# Redesigning a minibinder against 7,8-dihydroneopterin aldolase

The target is 7,8-dihydroneopterin aldolase from Zoogloeaceae.

Target sequence: MDHDCLIRLDGLCLQASIGIYAHEIAAPQPLEVDLRLAIDGTLAARSDDIRHTVDYDQVVDALEGLLAGRHFNLLEHLSQAMLDLLGQRFPLKRAEITLAKPLAVPKARRVSVTRSAEWKREAVKVVAL

Starting binder sequence: NRREEERRYDRYLVRLIHEQLEMIGRRLARALANGDSPETIDALREAYRYMQRHLRVVQRRLAQ

A model of the two together, with the target as the first chain:
Amino acid sequence: MDHDCLIRLDGLCLQASIGIYAHEIAAPQPLEVDLRLAIDGTLAARSDDIRHTVDYDQVVDALEGLLAGRHFNLLEHLSQAMLDLLGQRFPLKRAEITLAKPLAVPKARRVSVTRSAEWKREAVKVVAL
Amino acid sequence: NRREEERRYDRYLVRLIHEQLEMIGRRLARALANGDSPETIDALREAYRYMQRHLRVVQRRLAQ
């Protein structure tokens, strides 16, 4: 059933080593990240307990950890790697990620890739006592 | 409106480009001091020039 809680992180700006051109390999560049994360909101809505939702500071830390010390060639691959990481670490039902290089093409304000993923999760069961 | 949002975003791009030029400049200075390979130095110089060209495009757009 659609009891989802949608969490949005918009406009997250990270530094990433991304791209195939020599100037992109030589230095990191700004990467803009927009996230739409869906979770089962049932327990968090009832309990007011952070353990039943997604800690957005931990999301940012996970993404920064993925980027640290690594070079990626394609936004398509990086976006999938980020979705895979988030799905492994957080109880997401769905996620959509947009990655943008604001400084990639001078004549464009940004170049971006959007990808999404879904995971099968067991429904949260509330036990009556 | 749309034109105001575009100009606001272009001002943000100018800020990002200036920050990027500072970072590339520091990497280039370090690479020169360390005697890094000519390939590394050339790539950093190209990255710097690329950002300078990008800055000019965005600034021209803002001037209109």

Structures and outcomes alike are computed, the outcomes resting on a model's own judgement of the interface; nothing here was measured.

## Around target Arg109 and the loop from Pro102 to Pro106

Rate this set of mutations, made together in the binder: leucine 13 to valine, arginine 27 to glycine, and alanine 43 to aspartate. Do they help, hurt, or leave binding unchanged?

They hurt, according to the prediction, so the working design stays as it was. Leu13, on the binder's first helix, rests against the target's Pro102 and Arg109; Val13 only grazes Pro102 and Leu103. Arg27, further along that helix, gives up its contacts with target Ala27 and Pro28 when it becomes glycine. On the second helix, Ala43 sits against target Ala22, and Asp43 merely skims that area. Valine and glycine are smaller than the residues they replace, which probably costs contact, but the three effects can't be separated.

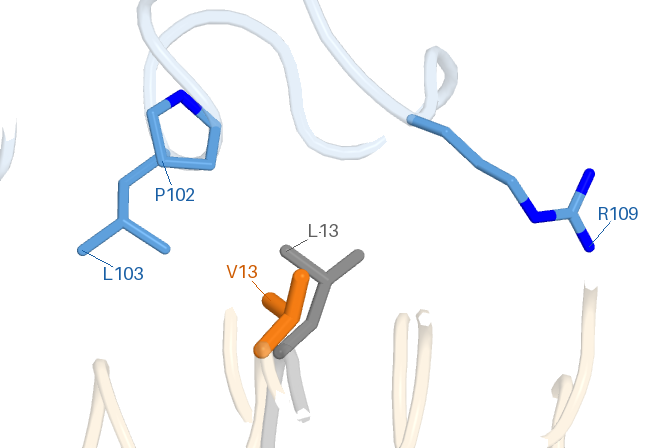
Gray marks the old side chain, orange the new one and blue the target in this close-up of leucine 13 to valine, with target Pro102, Leu103 and Arg109. The close-ups each come from a single predicted structure, whose polar contacts are dashed; the description keeps to bonds found in a majority of the models.

Would tyrosine 9 to lysine, alanine 43 to glutamate and histidine 54 to isoleucine disrupt binding to the target?

Yes, severely, in the model's prediction, and none of the three is kept. Binder Tyr9 hydrogen-bonds to target Glu32 and lies against Arg109 and Arg110; Lys9 holds none of these steadily. Glu43 loses the contact with target Ala22. His54 hydrogen-bonds to the backbone of target Leu103 and packs against Leu103 and Pro106, whereas Ile54 sits against Val105 and Pro106 without that bond. The loss of everything Tyr9 was doing is a likely contributor, though the step doesn't isolate it.

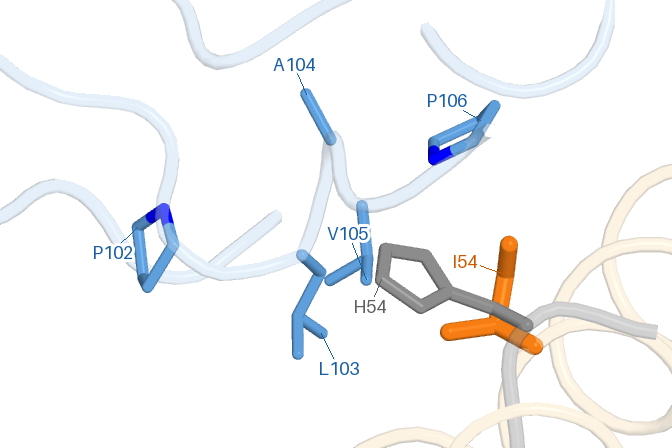
Close-up of histidine 54 to isoleucine, with target residues Pro102 to Pro106.

Would a variant with isoleucine 24 to leucine, glutamate 46 to isoleucine and histidine 54 to phenylalanine bind better or worse than the working design?

Neither: the two are predicted to be about equal, and the working design is retained. Residue 24 grazes target Ala27 before and after, and Glu46 gives up only a light touch on Ala22. Phe54 loses the hydrogen bond to the backbone of target Leu103 but packs along Leu103, Ala104, Val105 and Pro106. Its large nonpolar ring may make up for the missing bond.

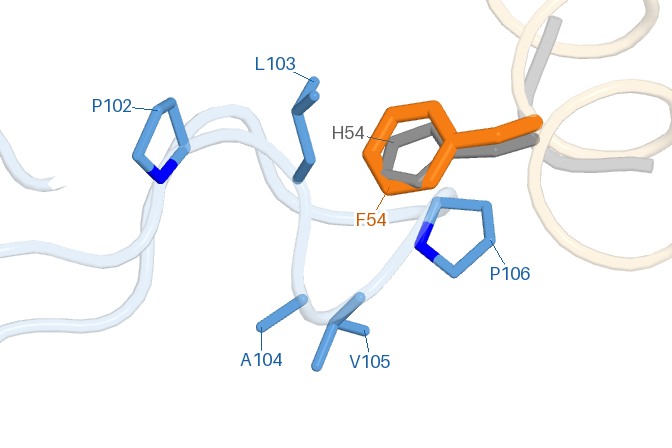
Close-up of histidine 54 to phenylalanine, with target residues Pro102 to Pro106.

Describe the consequence of arginine 27 to lysine, alanine 47 to glutamine and arginine 61 to lysine.

Decline, and a large one by prediction; the working design does not change. Yet Lys27 still lies against target Ala27 and Pro28, and Gln47 still meets His23 as Ala47 did. Lys61 remains a positive charge near target Arg109 but no longer packs on it. Elsewhere, binder Glu6 and Leu13 lose contact with Arg109, and Tyr50 with His23, while Gln20 gains a hydrogen bond to target Gln15. These changes don't fully explain so large a drop.

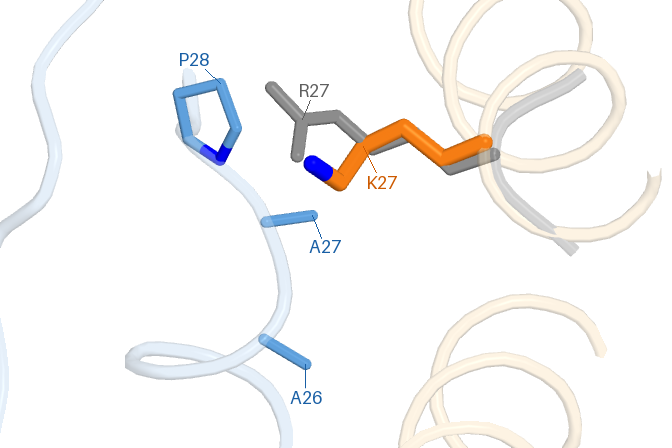
Close-up of arginine 27 to lysine, with target Ala26, Ala27 and Pro28.

Is the variant with glutamine 20 to threonine, arginine 27 to isoleucine and leucine 44 to isoleucine worse at binding than the working design?

Yes, it is predicted to be worse, and the mutations are dropped. Gln20, midway along the first helix, hydrogen-bonds to the backbone of target Pro28 and packs on Leu103. Thr20 only brushes Pro28, Pro30 and Leu103, probably because its side chain is shorter. Ile27 keeps Arg27's contacts with Ala27 and Pro28, while Ile44 touches target Ala26 more lightly than Leu44 did. Glu6 gains a salt bridge with Arg109, evidently not enough to compensate.

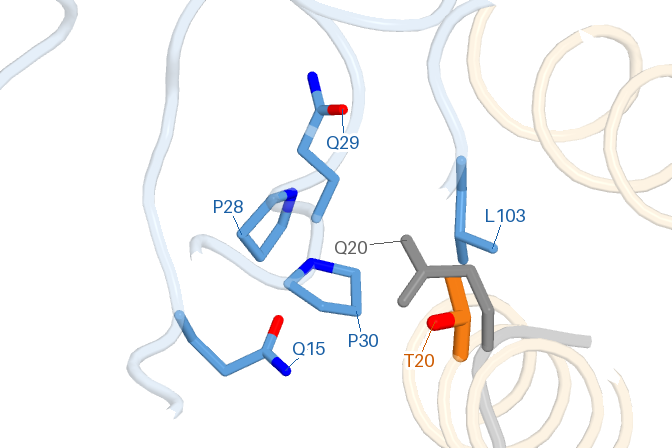
Close-up of glutamine 20 to threonine, with target Gln15, Pro28, Gln29, Pro30 and Leu103.

After leucine 44 to tyrosine, tyrosine 50 to serine and arginine 61 to aspartate, does binding to the target go down?

It does, and the predicted fall is large, so the working design stands. Tyr44 still packs on target Ala26. Tyr50, on the second helix, lies against target His23 and Pro106 and hydrogen-bonds to the backbone of Ala104; Ser50 keeps none of this. Asp61 carries a charge opposite to that of target Arg109, yet makes no steady contact with it. Serine is small and polar, a plausible reason for the empty space at position 50, but the share of each mutation is unknown.

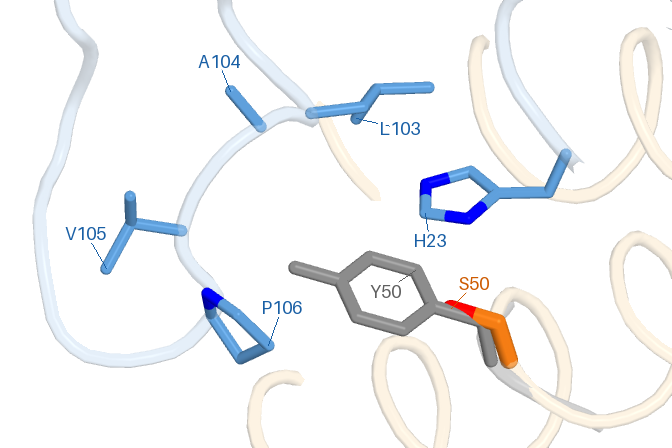
Close-up of tyrosine 50 to serine, with target His23, Leu103, Ala104, Val105 and Pro106.

## Between target His23 and Pro106, and across to Glu32

Rate glutamate 6 to asparagine with tyrosine 50 to phenylalanine: do they help, hurt, or make no difference?

They help, by prediction, and both mutations enter the working design. Asn6, near the start of the first helix, packs on target Arg109 just as Glu6 did. Phe50 keeps the contacts with target His23 and Pro106 but gives up the hydrogen bond to the backbone of Ala104. The retained aromatic ring may matter more here than that bond, though the pair was tested only together.

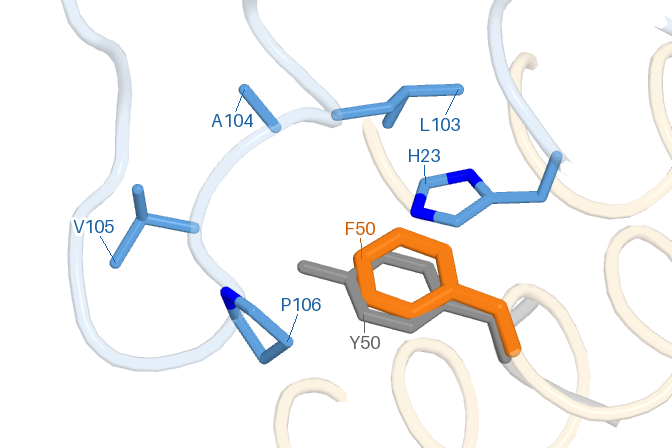
Close-up of tyrosine 50 to phenylalanine, with target His23, Leu103, Ala104, Val105 and Pro106.

Would tyrosine 9 to arginine, threonine 40 to tyrosine and arginine 53 to tyrosine disrupt binding to the target?

No, they are predicted to strengthen it, and all three are carried forward. Arg9 replaces Tyr9's hydrogen bond to target Glu32 with a salt bridge, and adds a hydrogen bond to the backbone of Arg109, despite lying near the like charge of Arg110. On the second helix, Thr40 and Arg53 had no steady contact; Tyr40 now packs on target Ala26 and Tyr53 on Pro106. The attraction between Arg9 and Glu32 probably contributes, alongside the new tyrosine contacts.

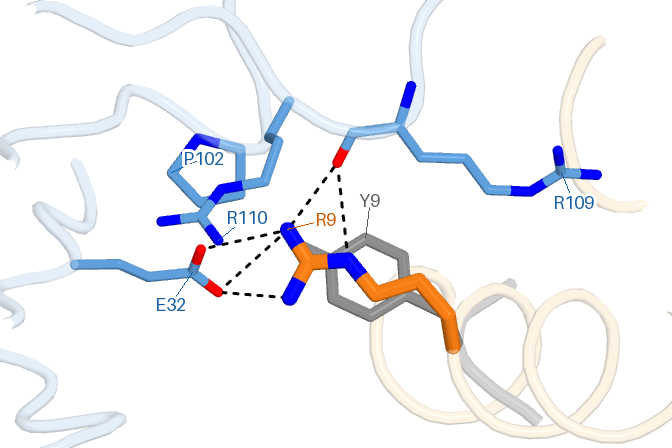
Close-up of tyrosine 9 to arginine, with target Glu32, Pro102, Arg109 and Arg110.

Would a variant with arginine 27 to leucine, alanine 47 to glycine and phenylalanine 50 to leucine bind better or worse than the working design?

Better, the model predicts, and the three mutations join the working design. Leu27 packs on target Ala27, where Arg27 had been resting on Pro28. Gly47 only skims target His23, which Ala47 packed against. Leu50 holds on to His23 but lets go of Ala104 and Pro106. On balance the contacts shrink, so they don't explain the gain.

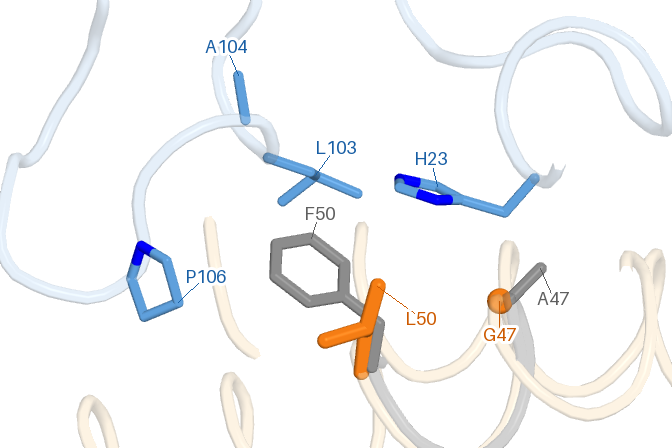
Close-up of phenylalanine 50 to leucine and alanine 47 to glycine, with target His23, Leu103, Ala104 and Pro106.

Describe the consequence of leucine 16 to isoleucine with leucine 50 to phenylalanine.

None, or close to it, in the prediction; the working design keeps both leucines. Leu16 packs on target Pro30, Pro102 and Leu103, and Ile16 retains the last two. Phe50 stays on target His23 and regains Pro106. Binder Tyr12 also picks up a hydrogen bond to Glu32. Small losses and gains may cancel out, since both replacements remain nonpolar.

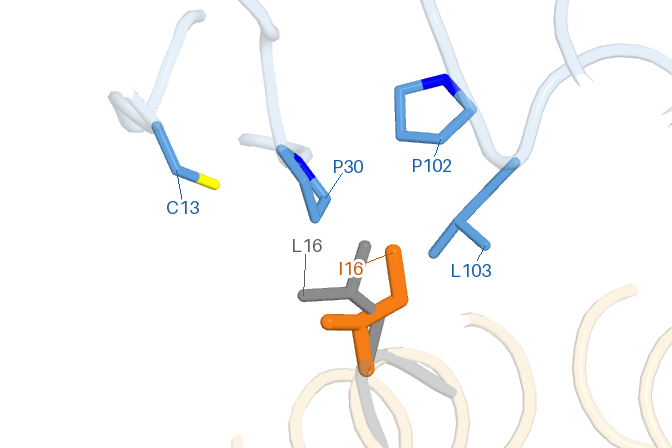
Close-up of leucine 16 to isoleucine, with target Cys13, Pro30, Pro102 and Leu103.

## Where target Pro30, Pro102 and Leu103 meet the first helix

Is the variant with aspartate 10 to glycine, leucine 16 to aspartate and tyrosine 40 to phenylalanine worse at binding than the working design?

Yes, far worse by prediction, and the working design is unchanged. The model can't place this variant reliably, so only the old contacts can be read. Asp10 forms a salt bridge with target Arg109, Leu16 packs among Pro30, Pro102 and Leu103, and Tyr40 rests on Ala26. Glycine cannot supply the charge for that salt bridge, and Asp16 would bring a charge to a largely nonpolar spot; either could contribute.

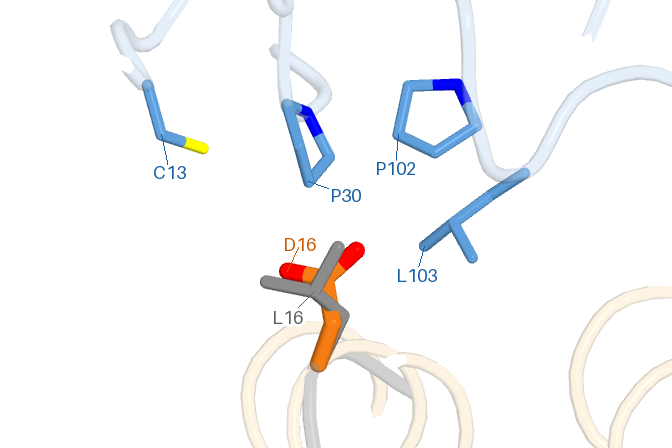
Close-up of leucine 16 to aspartate, laid onto the earlier design's pose, with target Cys13, Pro30, Pro102 and Leu103.

After leucine 16 to aspartate and leucine 50 to tryptophan, does binding to the target go down?

Yes, by a wide margin in the prediction, and neither mutation is adopted. Asp16 loses Leu16's packing on target Pro30, Pro102 and Leu103, and sits near Glu32, which has the same negative charge. Trp50, by contrast, keeps target His23 and adds Pro106. Nearby, binder Ile17 loses its contact with Leu103. Lost nonpolar packing and charge repulsion at position 16 are the likelier cause, though Trp50 is not cleared.

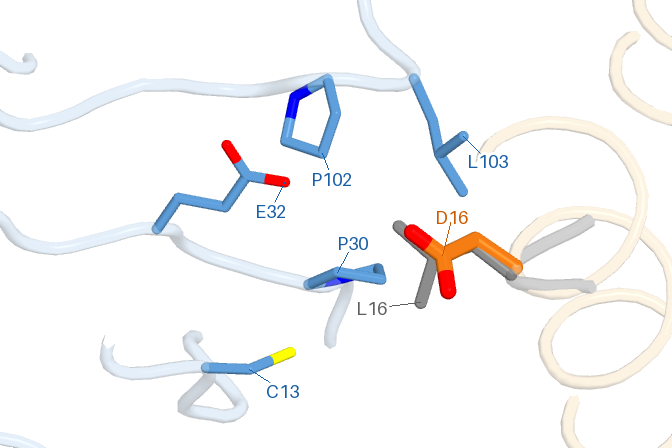
Close-up of leucine 16 to aspartate, with target Cys13, Pro30, Glu32, Pro102 and Leu103.

Rate methionine 23 to phenylalanine with methionine 51 to phenylalanine: help, harm, or neither?

Neither; the prediction is roughly level, and the working design keeps its methionines. Met23, on the first helix, packs on target Ala27 and Pro28, and Phe23 keeps only Pro28. Phe51, on the second, stays against target Leu103 as Met51 did. Both replacements are large and nonpolar, which probably explains why so little changes.

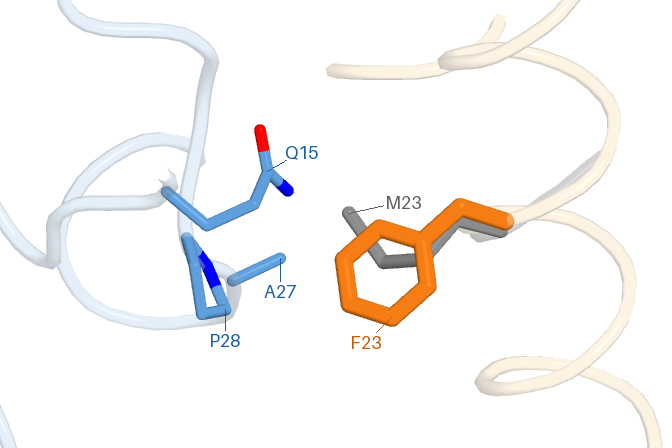
Close-up of methionine 23 to phenylalanine, with target Gln15, Ala27 and Pro28.

Would leucine 13 to valine, alanine 43 to glycine and tyrosine 53 to threonine disrupt binding to the target?

Yes, binding is predicted to weaken, and the working design stays put. Val13 again only grazes target Pro102 and Leu103, without Leu13's hold on Arg109. Gly43 merely skims target Ala22, His23 and Ala26, and Thr53 loses Tyr53's contact with Pro106. All three new side chains are smaller, so lost packing is a reasonable explanation for the group.

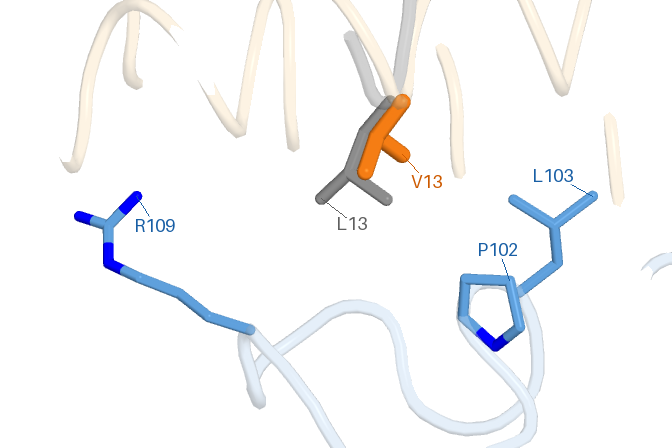
Close-up of leucine 13 to valine, with target Pro102, Leu103 and Arg109.

Would a variant with asparagine 6 to valine and glutamine 20 to methionine bind better or worse than the working design?

Much worse, according to the model, and both mutations are set aside. No dependable placement comes with that prediction. What is at stake is Asn6's packing on target Arg109, and Gln20's hydrogen bond to the backbone of Pro28 with its packing on Leu103. Methionine is a poor substitute for glutamine in hydrogen bonding, which may be part of the cause.

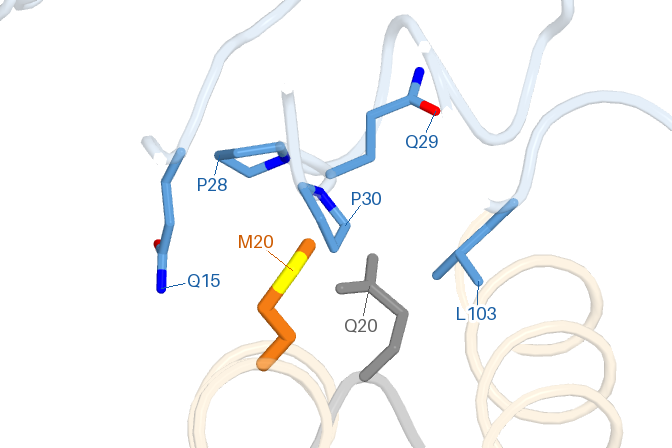
Close-up of glutamine 20 to methionine, with target Gln15, Pro28, Gln29, Pro30 and Leu103.

Describe the consequence of glutamate 46 to histidine, glycine 47 to glutamine and arginine 61 to valine.

Decline, again a large one by prediction, leaving the working design as it is. The variant's position on the target is too uncertain to read. Glu46 and Gly47 had only light contact with target His23. Arg61, near the end of the second helix, hydrogen-bonds to the backbone of Pro106 and packs on Arg109 despite the like charge. Valine's side chain cannot form that hydrogen bond, a likely but unisolated cost.

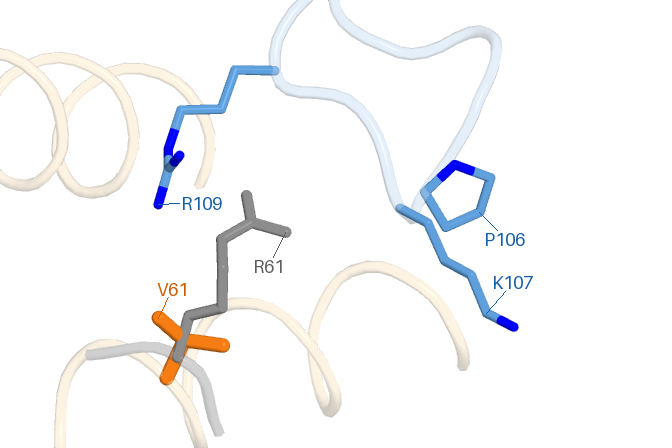
Close-up of arginine 61 to valine, laid onto the earlier design's pose, with target Pro106, Lys107 and Arg109.

Is the variant with leucine 16 to phenylalanine, isoleucine 17 to phenylalanine and glutamine 20 to arginine worse at binding than the working design?

Yes, far worse in the prediction, and the working design holds. Once more the model settles on no trustworthy arrangement. The original Leu16 packs on target Pro30, Pro102 and Leu103, Ile17 on Leu103, and Gln20 on Leu103 while bonding to the backbone of Pro28. Three bulkier side chains on neighbouring turns may simply not fit, but which one matters most is unknown.

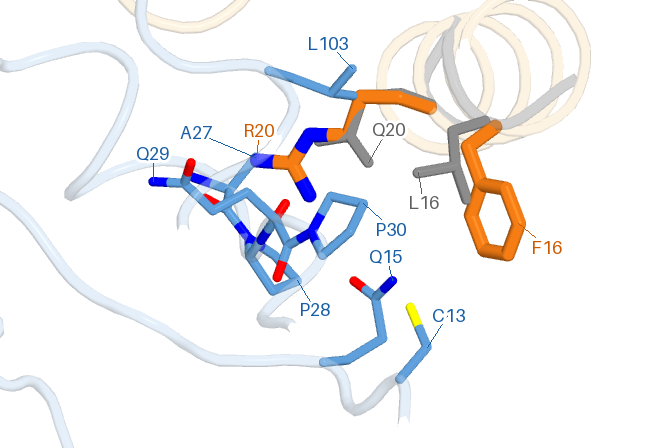
Close-up of glutamine 20 to arginine and leucine 16 to phenylalanine, laid onto the earlier design's pose, with target Cys13, Gln15, Ala27, Pro28, Gln29, Pro30 and Leu103.

The best design overall is therefore the one reached with leucine 27, glycine 47 and leucine 50, which also carries asparagine 6, arginine 9, tyrosine 40 and tyrosine 53. It is predicted to bind far better than the start, with a confidently modelled interface.

Final binder sequence: NRREENRRRDRYLVRLIHEQLEMIGRLLARALANGDSPEYIDALREGYRLMQYHLRVVQRRLAQ

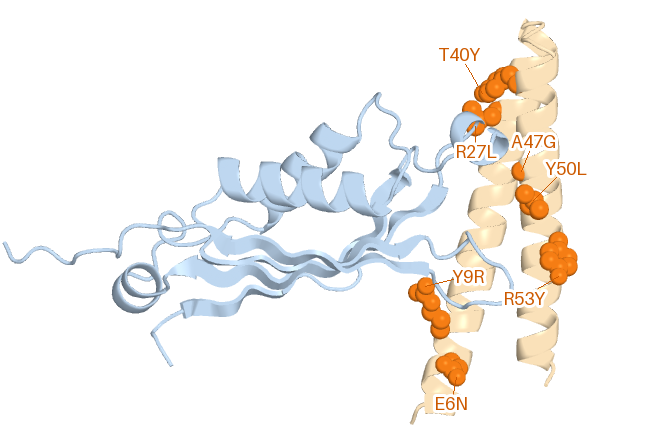
The whole final complex, with the target in pale blue, the binder in pale orange, and side chains that differ from the start as orange spheres.

## What this target wants from a binder

The predictions favor a nonpolar first-helix core facing target Pro30, Pro102 and Leu103. Position 16 suits leucine, with isoleucine a near equal; aspartate appears in two large declines and phenylalanine in another. Leucine is also preferred at 13, since valine there belongs to two losing groups. Position 20 favors glutamine, which bonds to the backbone of Pro28; threonine, methionine and arginine all came with losses.

Charge is favored where it finds a partner: arginine 9 with target Glu32, and aspartate 10 with Arg109. Arginine 61 also looks worth keeping, because lysine, aspartate and valine all accompanied large declines.

On the second helix, position 50 favors a nonpolar side chain against His23, with leucine and phenylalanine both serving; serine did poorly in company, and tryptophan remains unresolved. Tyrosines at 40 and 53 add contacts with Ala26 and Pro106. Small alanine is favored at 43, near Ala22, over aspartate, glutamate or glycine. Position 54 accepts histidine or phenylalanine, and methionines 23 and 51 can apparently become phenylalanine at little cost.

Above all, the predictions advise against placing a charge at position 16 or trimming the side chains that fill this surface. Most mutations were tested in groups, so these preferences are leads rather than settled rules.